The target was arsenate reductase from Streptococcus: MMYVFLGKNVAQNRELAQMLTQFQLEFELLTYDDIDETILNFCMAHTNDCFDLLTDRLQDYRSRSDISYSELCQLILSDVEKHIKFPLVIKDDVVYAGLTNAEARSLLLPKKVRFMLSRQYLSKSYHVMMARKKVS

The starting binder was an antibody Fv: VH: EVQLVQSGAEVKKPGSSVKVSCKASGGTSRNNVTSWVRQAPGQGLEWMGAILNGESITNYAQKFQGRVTITADESTSTAYMELSSLRSEDTAVYYCARKELTLTYLAYWGQGTLVTVSS VL: NFMLTQPHSVSESPGKTVTISCTRSSGSITSKYVQWYQQRPGSAPTTVIYEDSKRPSGVPDRFSGSIDSSSNSASLTISGLKTEDEADYYCQSNYNNNFILVFGGGTKLTVL

In silico complex, binder last:
């Protein structure tokens, strides 16, 4: 149902995963190391303002006219952990970046009816793509 | 290449607890999942639970919820499984097995630890 | 939770082909990947198939995996059977997330 890319914050990662498990939500845990160009392009295409995905380290690039989309993507991928806001969550093709635990409770937990029907699954093709980052 | 070495066989009385260790040697990633799988004599594999080592995120099989505790110590590259309130039905070989978080299969297995529960 | 049901035992002659089934009790077999493990007597399991049909390095191509959505099952097929293939075989899938594993009951393969 959702893909959860973890950053470096161990305490936040634990609280998020425990919340998702407590409510028996379907999810796949991944890390920032699993974000490649394909996943980044997906996130950029599903975000109205791609800078909403990015940390303060890259916000100055918002006003640059001398950097291409490809060059920006290469810059982001050069240090994904520092350049993208984590946790990064893809749920039903909606991208959420940098959720606090309170925001995660508000945005990721479905309404009670949808929660009780937590058998909703991501397509196998999409799930395969997300799970396969580390396969040689 | 990762090698997993488990603690030795144990004989326990009903009602007691057992704690089995699983030490990894060779290159290890902090994003490793250690699963515990047991096998009673002549029976199949039974998943007990798992831990994401760095974050100590745990998931337990419902059957063992409340009796099993899985922990990890990154400084020693060792995972532990503790099973309490032992019964004769808990007599089994206990395996630890390990994978990177996003790998779909358990890539490395320990040699197994026989735990015998008898009066 | 769901169960994965395997036949208790199968047997076949050297050089022949055997198929071991793994049927999922509820929900679709296609919703999560299926792995297959081989366990020889006295040894820990090893992986022979992952992600439904892929082989780890070193596993012979006579081992193949498949999914049949109409029967809601996975299958392990071993062609050109050798006596060394005599082992227990377990299918495995995931429930809910990538931490929770479900194993099939296991199948004893005898090579006569």
């Amino acid at each position: 149902m959702m893909y959860v890319f973890l950053g470096k914050n161990v305490a936040q990662n634990r609280e998020l995963a425990q919340m998702l498990t407590q409510f028996q939500l379907e999810f796949e845990l991944l890390t920032y190391d699993d974000i490649d160009e394909t996943i980044l392009n997906f996130c950029m295409a599903h975000t109205n303002d791609c800078f909403d995905l990015l940390t303060d380290r890259l916000q100055d690039y918002r006003s640059r006219s001398d950097i291409s989309y490809s060059e920006l993507c290469q810059l982001i991928l050069s240090d994904v952990e520092k350049h993208i806001k984590f946790p990064l969550v893809i749920k039903d093709d909606v991208v959420y970046a940098g959720l606090t635990n309170a925001e995660a409770r508000s945005l990721l937990l479905p309404k009670k009816v949808r929660f009780m029907l937590s058998r909703q699954y991501l397509s196998k093709s999409y799930h395969v793509m997300m799970a396969r980052k580390k396969v040689s | 290449e990762v090698q997993l070495v488990q603690s030795g066989a144990e004989v326990k009385k009903p009602g007691s607890s057992v704690k089995v260790s699983c030490k990894a040697s060779g290159g290890t990633s902090r994003n490793n999942v250690t699963s515990w799988v047991r096998q009673a004599p002549g029976q199949g594999l039974e998943w007990m639970g798992a831990i994401l080592n760095g974050e100590s995120i745990t998931n337990y099989a419902q059957k063992f919820q409340g009796r099993v505790t899985i922990t990890a110590d990154e400084s020693t590259s060792t995972a532990y499984m503790e099973l309490s309130s032992l019964r004769s039905e808990d007599t089994a070989v206990y395996y630890c097995a390990r994978k990177e978080l996003t790998l779909t299969y358990l890539a490395y297995w320990g040699q197994g630890t026989l735990v015998t529960v008898s009066s | 939770n769901f169960m994965l049901t395997q036949p208790h035992s199968v047997s076949e002659s050297p050089g022949k082909t055997v198929t071991i089934s793994c049927t999922r009790s509820s929900g679709s077999i296609t919703s999560k990947y299926v792995q297959w493990y081989q366990q020889r007597p006295g040894s820990a399991p090893t992986t022979v198939i992952y992600e439904d049909s892929k082989r780890p390095s070193g596993v012979p191509d006579r081992f193949s995996g498949s999914i049949d959505s109409s029967s809601n099952s996975a299958s392990l097929t071993i062609s050109g059977l050798k006596t060394e293939d005599e082992a227990d075989y377990y299918c495995q899938s995931n429930y809910n997330n990538n931490f929770i594993l479900v194993f099939g009951g296991g199948t004893k393969l005898t090579v006569l």

The site comprised a target strand around E28 to L30, the preceding loop with E26 and F27, and a helix bearing V10, N13, R14 and A17. The antibody's CDR-H2 met the helix, while CDR-H3, CDR-L1 and CDR-L3 covered the strand and loop. Binder residues are labelled heavy or light, and numbering is sequential along each chain. All structures and binding outcomes were computed predictions rather than measurements.

## Round 1

The heavy I57W/light K54Y variant was set against the starting design, and its predicted binding was far inferior. Heavy I57 had rested against target R14 and A17, whereas light K54 had no consistent contact. The variant could not be placed reliably. Tryptophan may have been too bulky beside the helix, but neither mutation was tested alone.

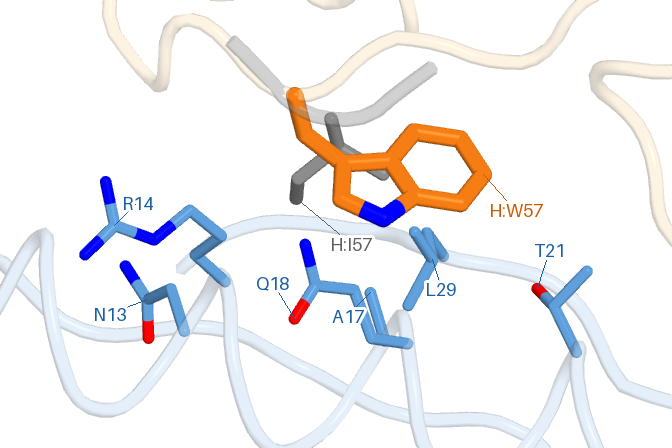
Heavy I57W near target R14 and A17, with the old side chain gray, the new one orange and target residues blue. Here and below, any dashes link polar atoms that lie close in one sampled model; the description keeps to bonds found in a majority of the models.

## Round 2

Light K54E/N98V was predicted to bind much more weakly than the running best. Light N98 had lain against target E28 and L29 and hydrogen-bonded to the L29 backbone. Valine's side chain cannot form that bond, a plausible cause, although no dependable pose emerged and the charge reversal at light 54 may have contributed.

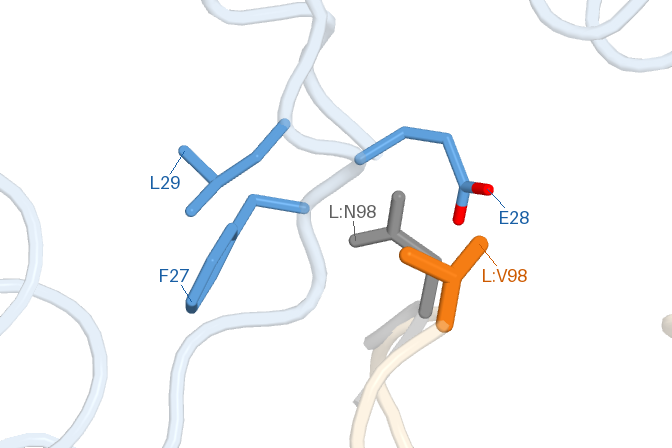
Light N98V laid onto the earlier design's pose, beside target F27, E28 and L29.

## Round 3

For light N96W, the predicted outcome was a large loss of affinity. Light N96 had shared a backbone-to-backbone hydrogen bond with target F27. Such a bond needs no particular side chain, so the large indole perhaps obstructed the approach of CDR-L3. The modelled complex was too uncertain to confirm this.

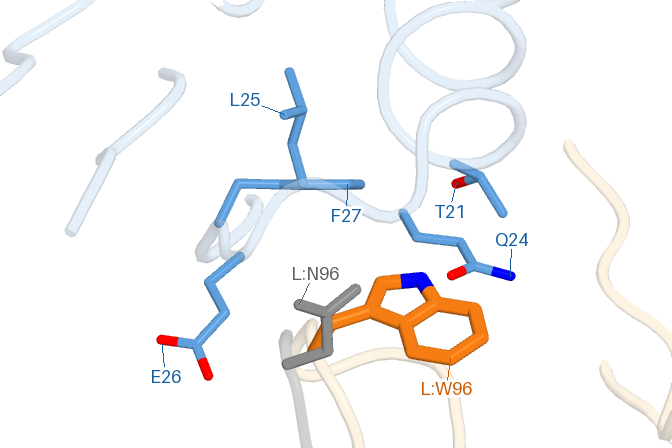
Light N96W beside target Q24, E26 and F27.

## Round 4

Heavy E55Q/light F99L, assessed against the target, gave a gain in predicted affinity. Heavy Q55 kept the hydrogen bond to target N13 but no longer leaned on V10, and light L99 still touched target L29. Heavy R30 gained a salt bridge to target D33, heavy N31 a hydrogen bond to target T31, and heavy I57 contact with target N13, while heavy T102 left target L30.

Removing a negative charge may have suited this acid-rich site, though the two contributions were not separated. Both mutations were carried forward.

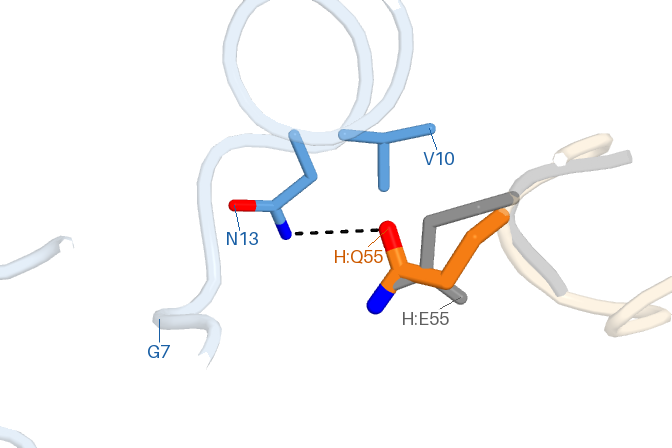
Heavy E55Q beside target G7, V10 and N13.

## Round 5

In modelled binding, heavy L52F greatly underperformed the running best. Heavy L52 had only grazed target L6, and the variant found no reliable binding position. CDR-H2, as it then stood, may have been unable to accommodate a rigid aromatic ring.

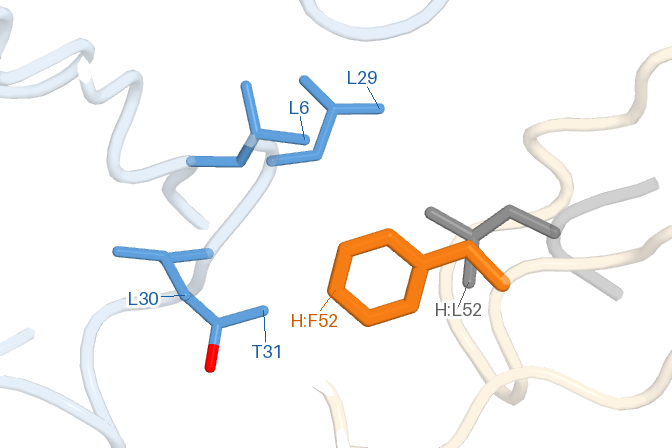
Heavy L52F near target L6, L29 and T31.

## Round 6

Set against the running best, heavy S56Y/light N98Y showed far inferior predicted binding. Heavy S56 had merely brushed target R14, while light N98 had hydrogen-bonded to the target L29 backbone. No trustworthy pose resulted. This second setback suggested a need for asparagine at light 98, although both replacements came with another mutation.

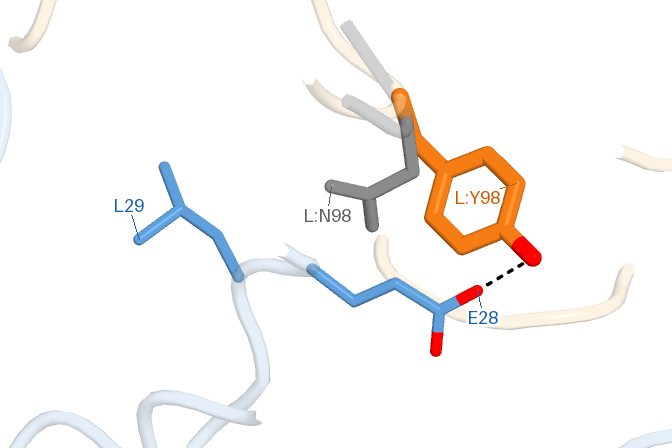
Light N98Y beside target E28 and L29.

## Round 7

Light S31Y/K32W, versus the running best, was predicted to be much weaker. The salt bridge from light K32 to target E26 gave way to tryptophan contact with target M1. Light Y31 skimmed target M1 and E26, where serine had made no lasting contact. The pose shifted, and heavy I57 lost target R14. The added aromatic surface apparently did not compensate for the charge pair.

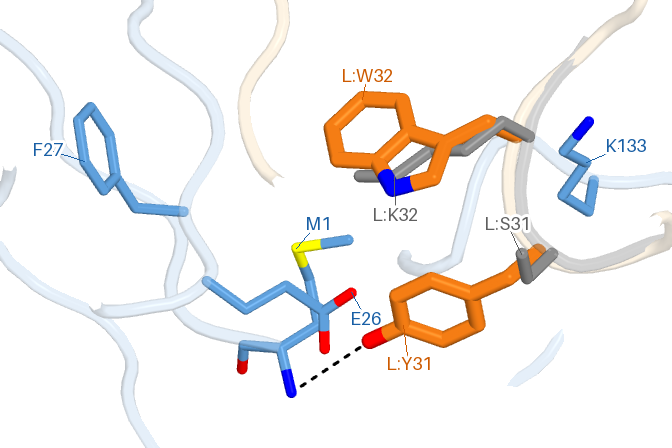
Light S31Y/K32W near target M1, E26 and F27.

## Round 8

The prediction for light Y33D was a large loss of affinity. Light Y33 had made no stable target contact and the variant's placement was uncertain, so contacts did not explain the result. The tyrosine may have supported neighbouring binder loops.

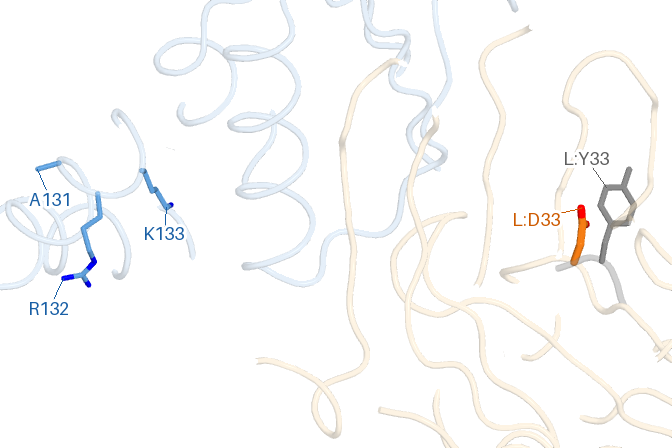
Light Y33D with target A131, R132 and K133.

## Round 9

Heavy S56G, evaluated against the target, showed a computed gain in affinity and became the running best. Serine and glycine both made only marginal contact with target R14, so no new interaction accounted for the gain. Glycine's wider range of backbone angles may have eased the CDR-H2 turn.

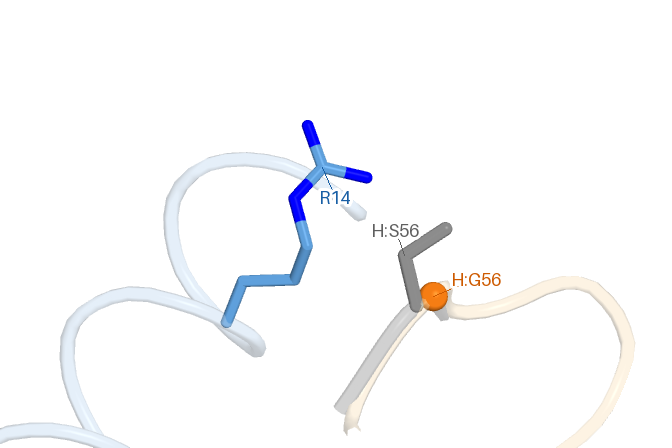
Heavy S56G beside target R14.

## Round 10

Heavy L52F/G54S outperformed the running best in predicted binding, and both mutations were kept. Heavy F52 packed against target L29 and T31, where leucine had scarcely reached L6. Heavy S54, like glycine, only grazed target V10. Target E26 regained its salt bridge with light K32 and formed a hydrogen bond through its backbone with light N96. Packing was lost between heavy N31 and target T31, and between heavy I57 and target N13.

Because heavy L52F alone had fared badly in round 5, the ring's fit probably depended on heavy S54, G56 or both.

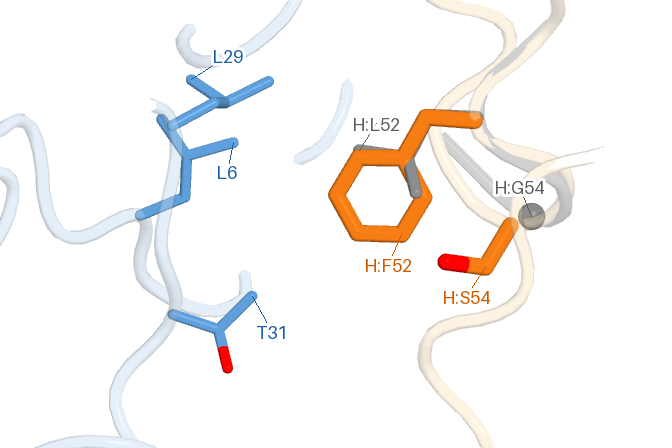
Heavy L52F/G54S with target L6, L29 and T31.

## Round 11

Heavy I57T/L101M was compared with the running best, and its modelled binding was far inferior. Heavy I57 had covered target R14 and A17, and heavy L101 target L29 and L30. The variant had no convincing pose. Smaller, polar threonine and flexible methionine could each have loosened a hydrophobic contact.

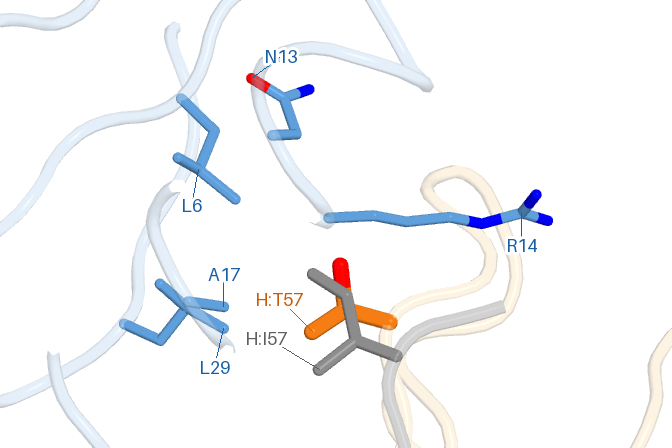
Heavy I57T near target N13, R14 and A17.

## Round 12

Relative to the running best, heavy Q55M was expected to bind much more weakly. Glutamine had hydrogen-bonded to target N13 and made a backbone hydrogen bond with R14. Methionine instead lay against target L6, T31 and Y32. Heavy G56 picked up a backbone bond to target R14, but heavy I57 lost its contact there and light N96 lost its bond to target E26. Nonpolar packing seemed a poor substitute for the polar link to the helix.

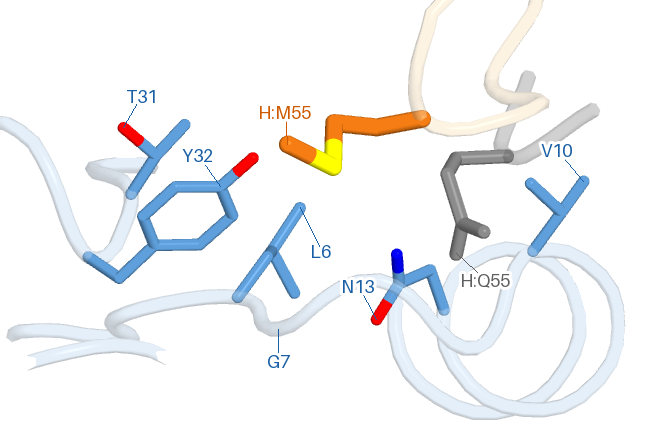
Heavy Q55M among target L6, N13, T31 and Y32.

## Round 13

For heavy N31Q, a loss of affinity was predicted. Asparagine had hydrogen-bonded to target T31 and D33, whereas glutamine simply rested on T31. The extra methylene probably carried the amide out of position. Light N96 also moved its hydrogen bond from the backbone of target E26 to that of Q24.

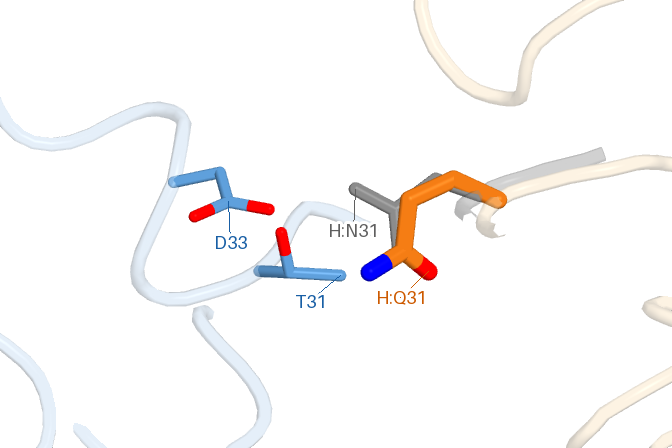
Heavy N31Q beside target T31 and D33.

## Round 14

Light N96A, modelled against the target, gave essentially no change in affinity and was not adopted. Alanine lost the hydrogen bond to the target E26 backbone but retained the main-chain pairing with F27, and heavy I57 gained contact with target N13. The amide therefore looked dispensable, consistent with bulk being the problem in round 3.

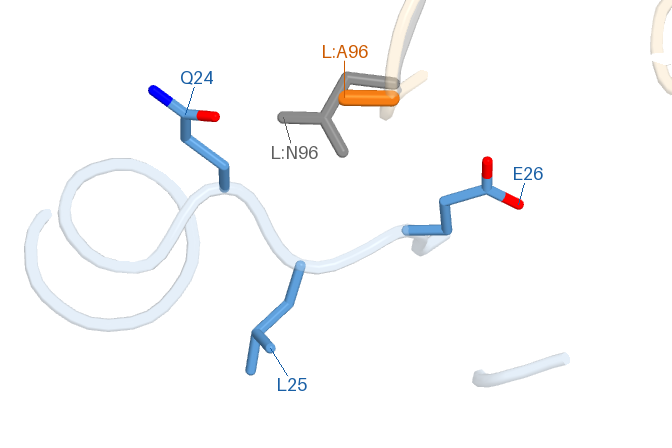
Light N96A beside target Q24, L25 and E26.

## Round 15

Heavy Q55D/L103E fell far short of the running best in predicted binding. Heavy D55 kept the bonds to target N13 and R14 and added contact with V10, while heavy 103 had no steady contact in either form. Light K32 gained a salt bridge to target E28, but heavy F52 lost target L29. Two added negative charges may have been unfavourable near an acidic site, though neither was isolated.

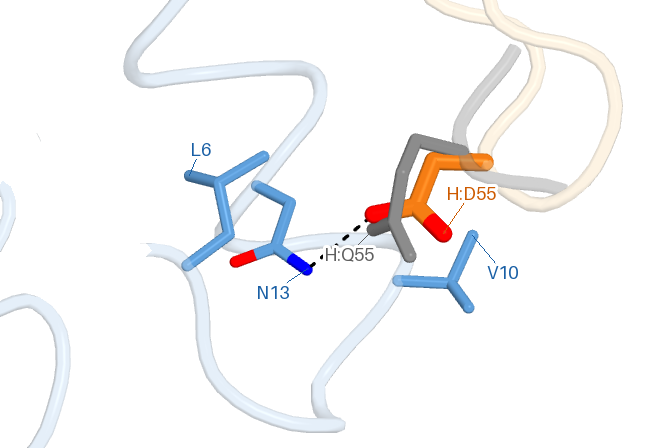
Heavy Q55D near target L6, V10 and N13, with the old binder laid onto the new pose.

## Final design and site preferences

The overall best design came from round 10: VH: EVQLVQSGAEVKKPGSSVKVSCKASGGTSRNNVTSWVRQAPGQGLEWMGAIFNSQGITNYAQKFQGRVTITADESTSTAYMELSSLRSEDTAVYYCARKELTLTYLAYWGQGTLVTVSS VL: NFMLTQPHSVSESPGKTVTISCTRSSGSITSKYVQWYQQRPGSAPTTVIYEDSKRPSGVPDRFSGSIDSSSNSASLTISGLKTEDEADYYCQSNYNNNLILVFGGGTKLTVL

It carried heavy L52F/G54S/E55Q/S56G and light F99L. Its interface was modelled with confidence, and its predicted binding was far better than that of the start.

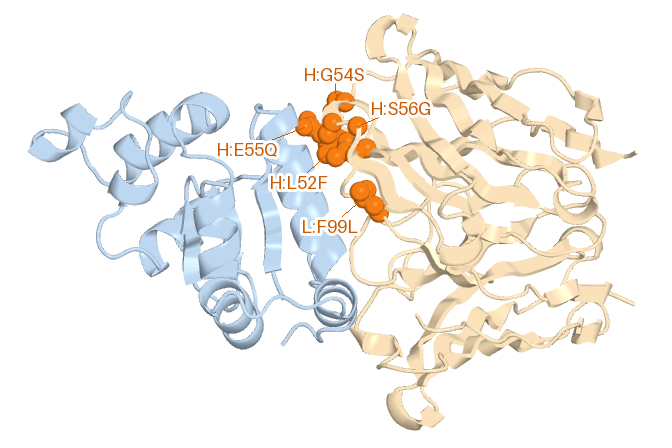
The final complex, with the target pale blue, the binder pale orange and side chains that differ from the start as orange spheres.

Along the target strand, the predictions favoured hydrophobic packing on L29 from heavy L101 and F52, the ring succeeding only alongside heavy S54 and G56. They favoured short amides around this patch: heavy N31 for target T31 and D33, and probably light N98 for the target L29 backbone. Basic residues paired with acids at either end, heavy R30 with target D33 and light K32 with target E26. At the helix, the preferred combination was neutral, polar heavy Q55 at target N13 and aliphatic heavy I57 over target R14 and A17. Target F27 was held by light N97 and the backbone of light 96, where asparagine or alanine sufficed.

The predictions argued against bulk at light 96, methionine at heavy 55 and a longer amide at heavy 31. Every variant that introduced an acidic residue or a tryptophan was predicted to bind far worse, although most also carried a second mutation.